The target was the ribosome-associated translation inhibitor RaiA from Actinomycetota.

Target sequence (possibly a single domain): MDLVMKSRGTRITDHMRTTAARKLSRLERMEPRVLRLEVEILTERNPRLGGIKRVEGALETPRRTFRAKAQGDDVDSALDQLVEKLERQVRDHNTKRRTQLISGGGRLKSSKGGQEPAGSP

Starting nanobody, numbered sequentially along the chain: DVQLVESGGGLVQPGGSLRLSCAASGRDFSTRAMGWFRQAPGKEREFVVAISSKDDLYDAVSLEGRFTISRDNAKNTVYLQINSLRPEDTAVYYCASRRSEDEFGMSRAALYDYWGQGTLVTVSS

Folding the sequences together gives this model.
Amino acid sequence: MDLVMKSRGTRITDHMRTTAARKLSRLERMEPRVLRLEVEILTERNPRLGGIKRVEGALETPRRTFRAKAQGDDVDSALDQLVEKLERQVRDHNTKRRTQLISGGGRLKSSKGGQEPAGSP
Amino acid sequence: DVQLVESGGGLVQPGGSLRLSCAASGRDFSTRAMGWFRQAPGKEREFVVAISSKDDLYDAVSLEGRFTISRDNAKNTVYLQINSLRPEDTAVYYCASRRSEDEFGMSRAALYDYWGQGTLVTVSS
């Protein structure tokens, strides 16, 4: 898996790299087929929002790319929210697939499987 | 058309530093993204760093920030500074150029249109 970080006008520190690698490794464990994860770190420029850090992520897998945006008062909190949003999208995608499989096969299996505690189909 | 010529490769000791240069031809250099890739013997080509036409920096996290890209539009030249050299950094280093408009894929070699011939960096023990 390729983990790539982007910044504009801000040096990416060793702390940011270590933090990003640690927080984003959860996504790789959840979805082992990840091909690439690109993360962009931005500083909000709107004076009313003052110093808010934005992060954007693209988690590329063979089936699809998951994208999310997050923000926080610092990079750590913004990355936490990014990970949470990407995890939710992956989980929802997996649940949707499982629900579709269960719906199609589960009604048939439930009809037949209503007898499984007493025996096989 | 863009032609890219790398220079500055050679033999270095572990822990040393090296600066590679990539001279580009073409009138649209300032509008292009530039990247460095490397390929060790028997291994697949690996993304190192890139810089967009807007000076956004992209780096491979696994390389721990030891590689720094910069560009000089007045000289049509891109540089790779390599610090804290290790034997595993031994590879042919390639300069590459692509359109800068894409938001993703700076690490994808297939998206780079033009490539240099490469310069060999050898880190001895």

All structures and binding outcomes described here came from computational prediction, and none was measured.

## Round 1

The binder received Y58->F in CDR2, with M106->Q and S107->R in CDR3. The starting design, which served as the template, could not be placed reliably on RaiA, so the original residues had no assignable contacts. The variant ranked lower. Its placement was also uncertain, leaving no structural explanation.

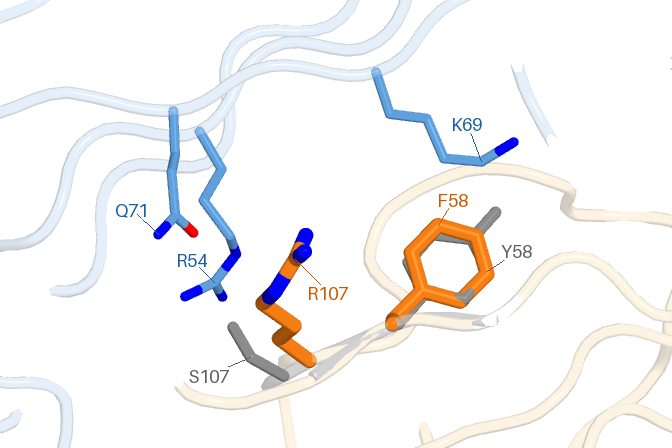
Binder S107->R and Y58->F near target R54, K69 and Q71, with the old binder laid onto the new pose (old side chains gray, new ones orange, target residues blue). Each close-up shows one of several predicted models, with close polar atoms joined by dashes; the description keeps to bonds found in a majority of the models.

## Round 2

Three CDR2 residues with no known partners were replaced: K54->Y, Y58->W and D59->G. The predicted effect was negative. Trading two charges for more aromatic surface and a flexible glycine did not produce a defined complex.

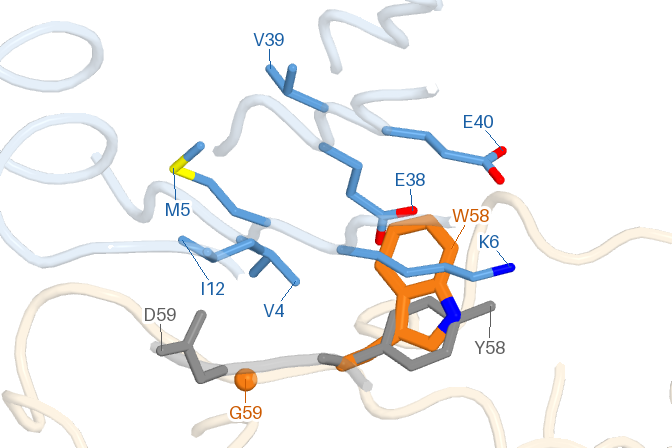
Binder Y58->W and D59->G with target V4, M5, K6, I12 and E38 to E40.

## Round 3

L57->V put a shorter, beta-branched side chain in CDR2, and G105->K added a positive charge to CDR3, both at sites without established contacts. The pair was expected to hurt. The binding mode remained unresolved.

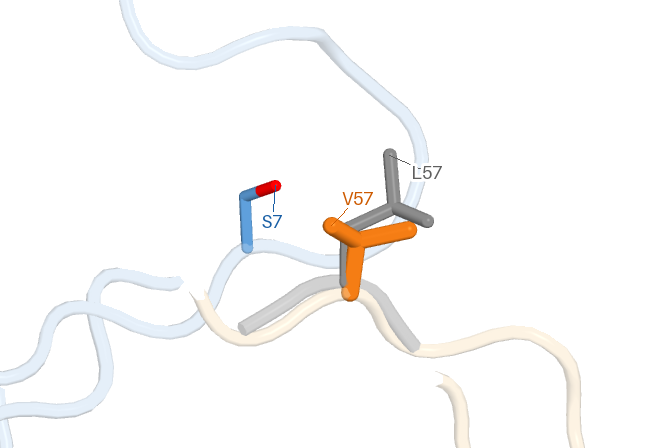
Binder L57->V beside target S7.

## Round 4

Y58->E exchanged a CDR2 ring for an acid, while F104->Y added a hydroxyl in CDR3. Neither original ring had an identifiable partner. Predicted affinity was lower, and the model again gave no dependable contacts to account for it.

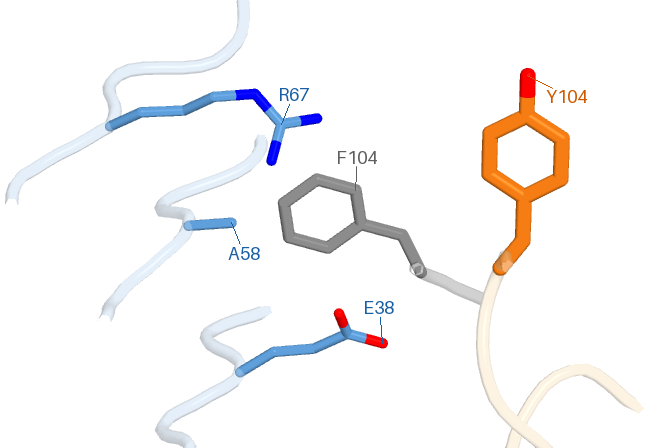
Binder F104->Y with target E38, A58 and R67.

## Round 5

L57->S and D59->V in CDR2 were combined with G105->P in CDR3, still without known contacts for the original residues. This design ranked below the template. Proline restricts a loop far more than glycine, but with the placement uncertain its contribution could not be judged.

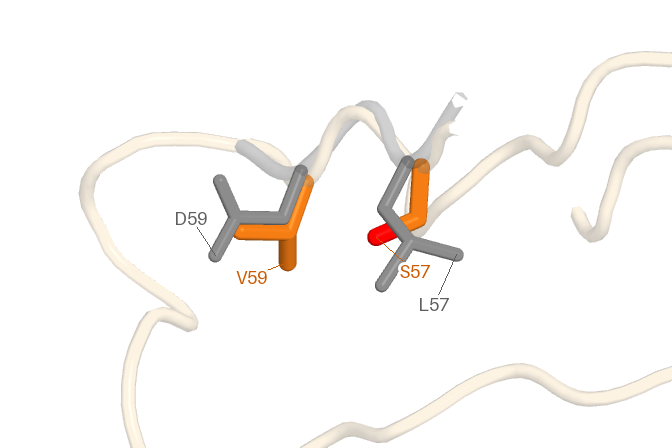
Binder D59->V and L57->S, with the old binder laid onto the new pose and no target residue close enough to draw.

## Round 6

D56->E and Y58->R in CDR2 and G105->E in CDR3 lengthened one acid and introduced two charges, at positions whose partners were unknown. The set was expected to hurt binding. No reliable interface emerged.

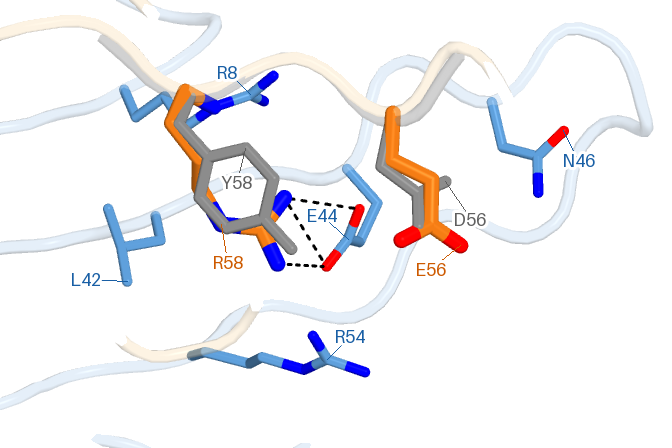
Binder Y58->R and D56->E near target R8, L42, E44, N46 and R54, with the old binder laid onto the new pose.

## Round 7

L57->M in CDR2 accompanied E103->D and R108->G in CDR3, again with no contacts on which to judge the old residues. Their combined predicted effect was negative. The complex stayed poorly defined, and the three effects could not be separated.

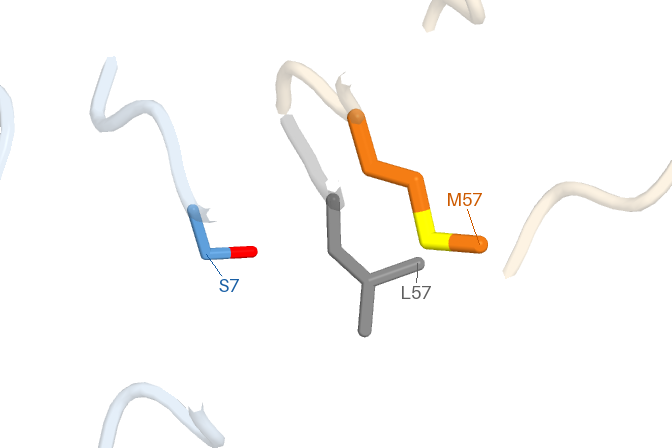
Binder L57->M beside target S7.

## Round 8

Y58->S removed a ring from CDR2, while F104->W and S107->N enlarged two CDR3 side chains. None of these sites had a known partner. Predicted affinity fell and no trustworthy pose appeared, so the starting design remained the template.

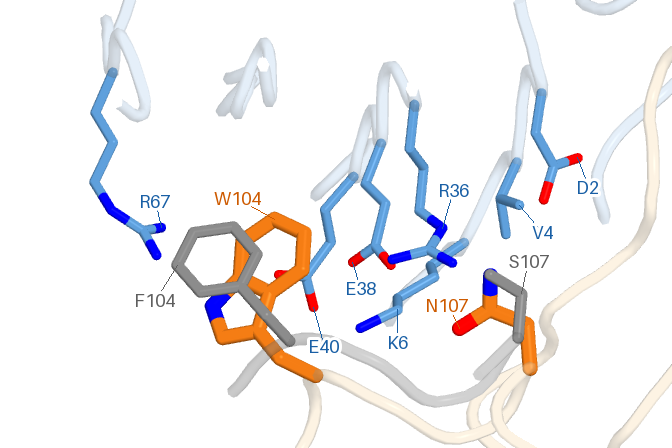
Binder F104->W and S107->N with target D2, V4, K6, R36, E38, E40 and R67.

## Round 9

R32->Y in CDR1, with R98->L and G105->M in CDR3, replaced two arginines and a glycine that had no assignable contacts. The variant ranked much higher and became the template.

The binder now took up a defined position on RaiA. The backbone of M105 hydrogen-bonded to target E38, whereas Y32 and L98 made no persistent contact. In CDR2, binder L57 and D59 formed main-chain hydrogen bonds with target S7 and M5, in the manner of paired strands. The substitutions may have favored a CDR3 shape that fitted the target's sheet, although none was tested alone.

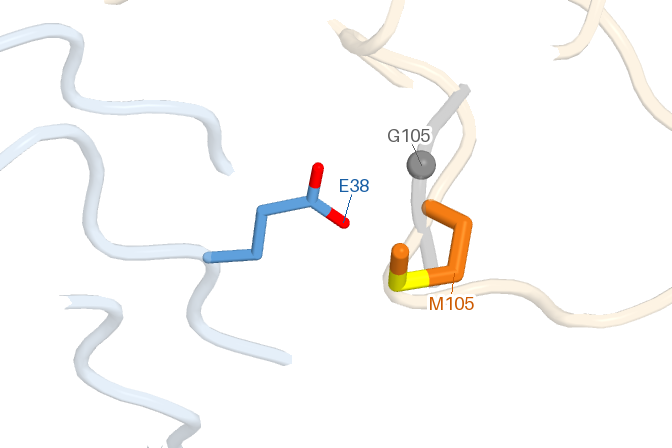
Binder G105->M beside target E38.

## Round 10

D55->G, L57->M and D59->E all fell in CDR2. D55 had no lasting contact, while L57 and D59 made the main-chain bonds to target S7 and M5, and D59 also formed a salt bridge with helical R17 of the target. Predicted affinity was higher, and all three were carried forward.

Both main-chain bonds and the salt bridge survived, and E59 additionally rested against target I12. G55 stayed out of contact. The extra methylene of glutamate plausibly supplied nonpolar contact while keeping its charge within reach of R17, though the other substitutions may have contributed.

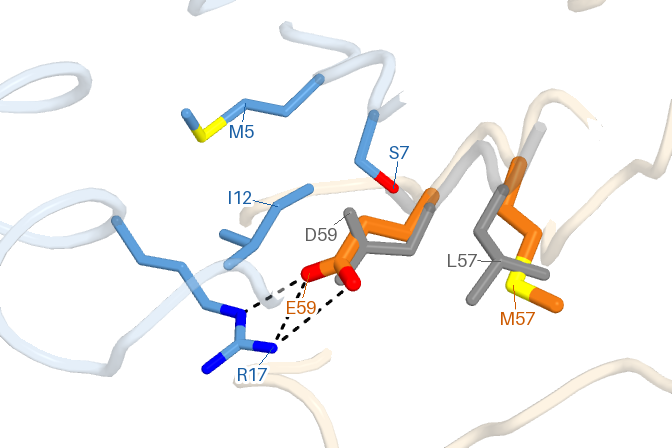
Binder D59->E and L57->M with target M5, S7, I12 and R17.

## Round 11

CDR3 received F104->Y, S107->V and R108->K. F104 had only grazed target E38, and S107 had hydrogen-bonded to it through both backbone and side chain. R108 had lain against target R36, despite their shared charge, and formed a salt bridge with target E60. The predicted effect was negative.

V107 touched target V4 and R36 but lost both bonds to E38. K108 kept the salt bridge and stayed near the charge of R36 without resting on it. Y104 had no stable partner, and binder M105 lost its packing against target E38 and A58. The added nonpolar contact apparently could not make up for the weaker hold around E38.

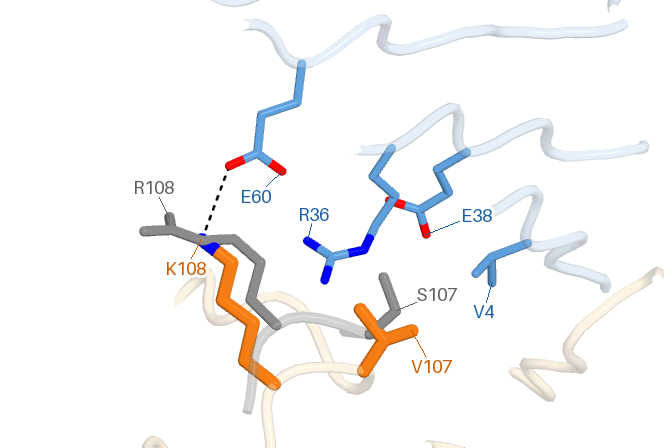
Binder R108->K and S107->V with target V4, R36, E38 and E60.

## Round 12

D56->R in CDR2 was paired with S107->N in CDR3. D56 had formed salt bridges with target K6 and R8, and S107 had hydrogen-bonded to target E38. The pair was expected to hurt substantially.

The model could no longer place the binder reliably. An arginine facing two basic residues would turn attraction into repulsion, a likely cause, although asparagine may also have fitted poorly beside E38.

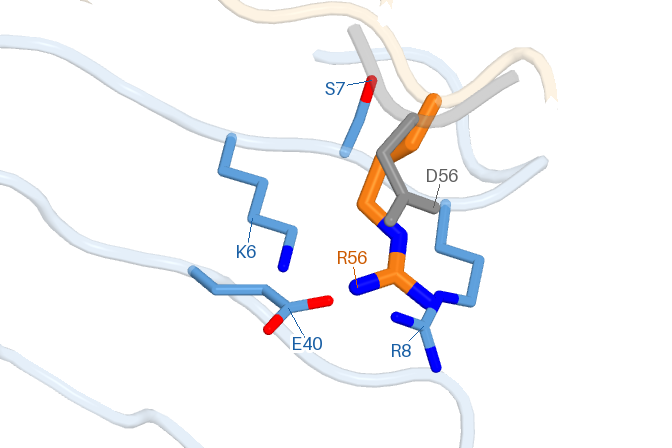
Binder D56->R with target K6, S7, R8 and E40, the variant laid onto the earlier design's pose.

## Round 13

E59->D in CDR2 and M105->G in CDR3 restored two starting residues, and E101->K reversed a CDR3 charge. E59 had engaged target M5, I12 and R17, and M105 had spread over target R36, E38, A58 and E60, while E101 had no regular partner. The variant ranked far lower.

The defined binding mode disappeared. Since D59 had supported one in round 9, suspicion fell more on the glycine, which removed a broad contact and probably loosened the loop, or on K101.

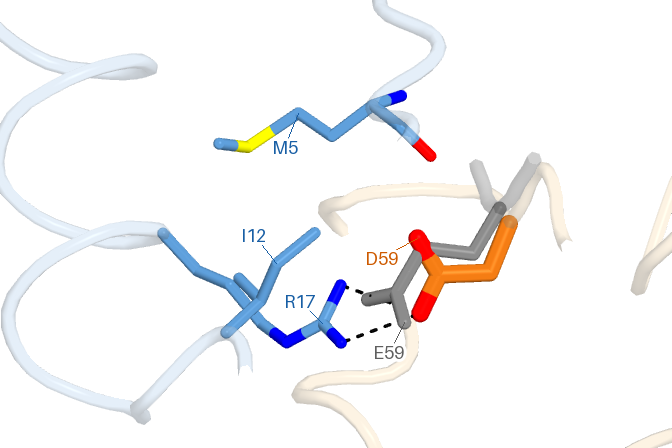
Binder E59->D with target M5, I12 and R17.

## Round 14

E59->D was tried again, with M106->P and R108->I in CDR3. Alongside the contacts of E59 with target M5, I12 and R17, the backbone of M106 had bonded to target E38, and R108 had met target R36 and E60. Predicted affinity dropped sharply.

No dependable pose remained. Proline lacks a backbone NH to donate and isoleucine cannot form a salt bridge, so two CDR3 anchors may have failed together.

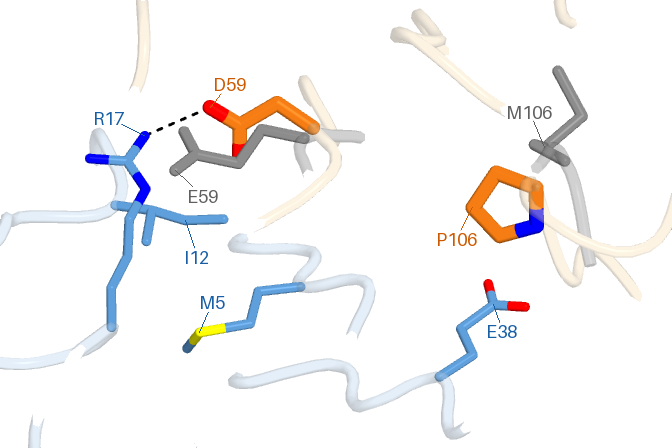
Binder E59->D and M106->P with target M5, I12, R17 and E38.

## Round 15

D102->K and M105->H were made in CDR3. D102 had no consistent contact, whereas M105 had covered target R36, E38, A58 and E60. The predicted effect was positive, and this variant became the template.

Neither new residue held a contact with RaiA, but their neighbors gained some. Binder E103 formed a salt bridge with target R67, and binder F104 settled against target R36 and made a backbone hydrogen bond to E38. The benefit seemed indirect, with a rearranged loop bringing F104 onto the patch that M105 had occupied.

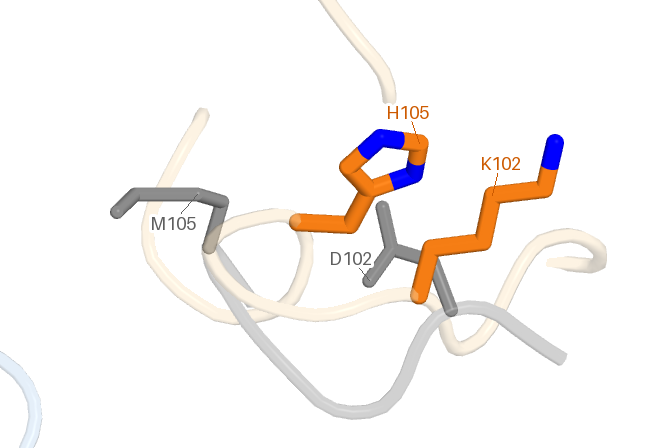
Binder M105->H and D102->K, with the old binder laid onto the new pose and no target residue close enough to draw.

## Round 16

T31->K in CDR1 and L98->R at the base of CDR3 placed positive charges at two sites that had no sustained contact with RaiA. The design ranked well below the template.

The new side chains also stayed off the target, yet the interface shifted. Binder F104 left target R36 and E60 for E40 and E56, binder Y58 lost contact with target E38, and the backbone of binder H105 gained a bond to E38. Together with round 9, this suggested that leucine at 98 helped position CDR3, although an effect of K31 could not be excluded.

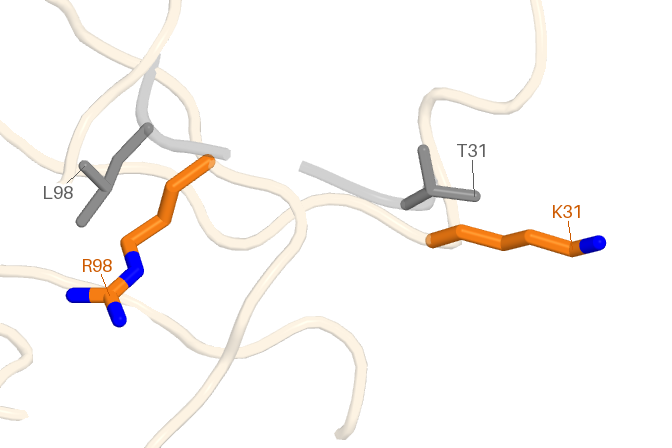
Binder T31->K and L98->R, with no target residue close enough to draw.

## Round 17

E103->T and F104->P altered adjacent CDR3 residues. E103 had touched target A58 and paired with R67. F104 had lain across target R36, E38, A58, E60 and T65, with its backbone bonded to E38. The substitutions were expected to hurt considerably.

T103 had no lasting contact, and P104 only brushed E38. Binder S107 gained a hydrogen bond to target R36, which was probably too little to offset losing a salt bridge, a backbone bond and the ring's broad packing.

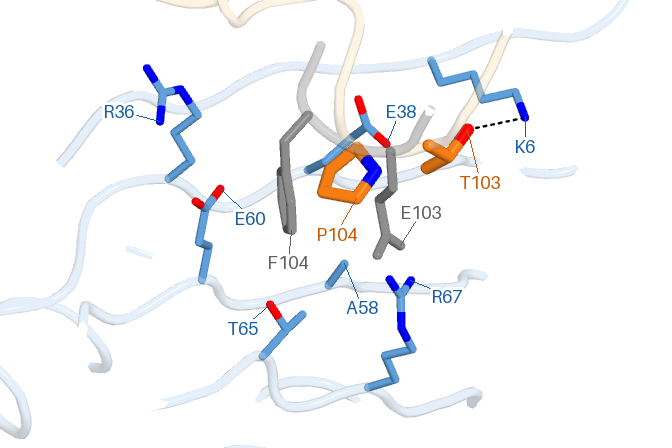
Binder F104->P and E103->T with target K6, R36, E38, A58, E60, T65 and R67.

## Round 18

D56->G and Y58->R in CDR2 were combined with F104->A in CDR3. D56 had contacted target K6 and formed a salt bridge with R8, though it sat near acidic E40. Y58 had leaned on target V4, K6 and E38 and hydrogen-bonded to K6, while F104 had covered the patch around target A58. Predicted affinity was much lower.

The binder's placement became uncertain. Removing an acid and two rings probably weakened both loops' contacts at once, and R58 may have been repelled by target K6.

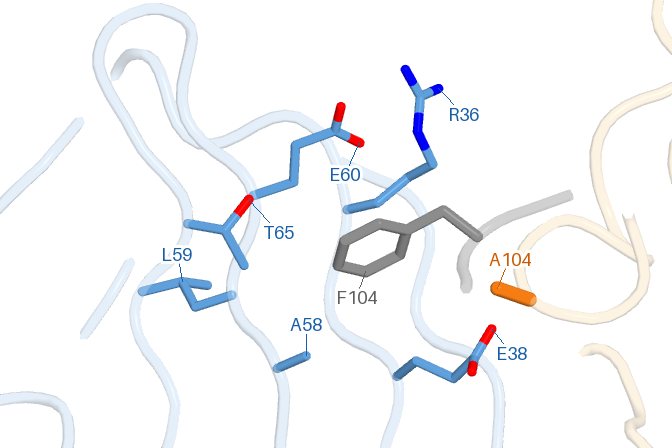
Binder F104->A with target R36, E38, A58, L59, E60 and T65, the variant laid onto the earlier design's pose.

## Final design and target preferences

The best design was that of round 15, which ranked far above the start and had a confidently predicted interface. It carried R32->Y, D55->G, L57->M, D59->E, R98->L, D102->K and G105->H.

Final sequence: DVQLVESGGGLVQPGGSLRLSCAASGRDFSTYAMGWFRQAPGKEREFVVAISSKGDMYEAVSLEGRFTISRDNAKNTVYLQINSLRPEDTAVYYCASLRSEKEFHMSRAALYDYWGQGTLVTVSS

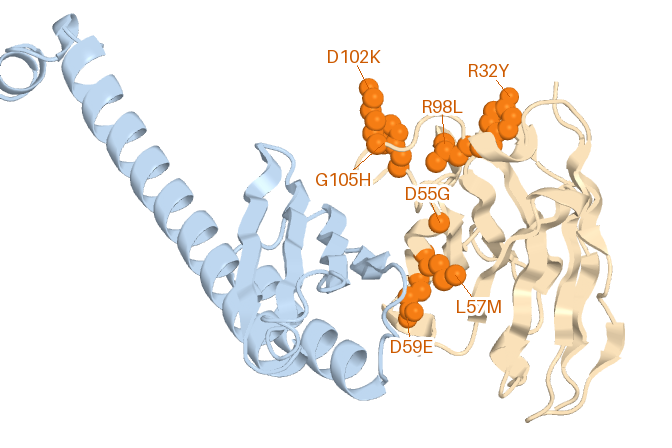
The whole final complex, with the target pale blue, the binder pale orange and side chains that differ from the start as orange spheres.

The predictions favored a binder that paired with the first strand of RaiA, through main-chain bonds from binder M57, E59 and V61 to target S7, M5 and L3. Along this strand they favored an acid at binder 56 facing target K6 and R8, tyrosine at 58 over target V4, K6 and E38, and glutamate at 59 reaching target I12 and R17. Framework F47 and V61 added nonpolar contact with target V4 and with L3 and M5, respectively.

On the face of the sheet, they favored phenylalanine at binder 104 across target R36, E38, A58, E60 and T65, a CDR3 backbone hydrogen bond to target E38, and an acid at 103 for target R67. Binder R108 stayed against target R36. Y32, L98, K102 and H105 made no steady contacts and may have acted through loop shape.

The predictions disfavored variants with positive charge at binder 31, 56, 58 or 98, proline at 104 to 106, glycine restored at 105, or replacements for Y58, F104, S107 or R108. Because every round changed several residues, these preferences described combinations rather than isolated effects.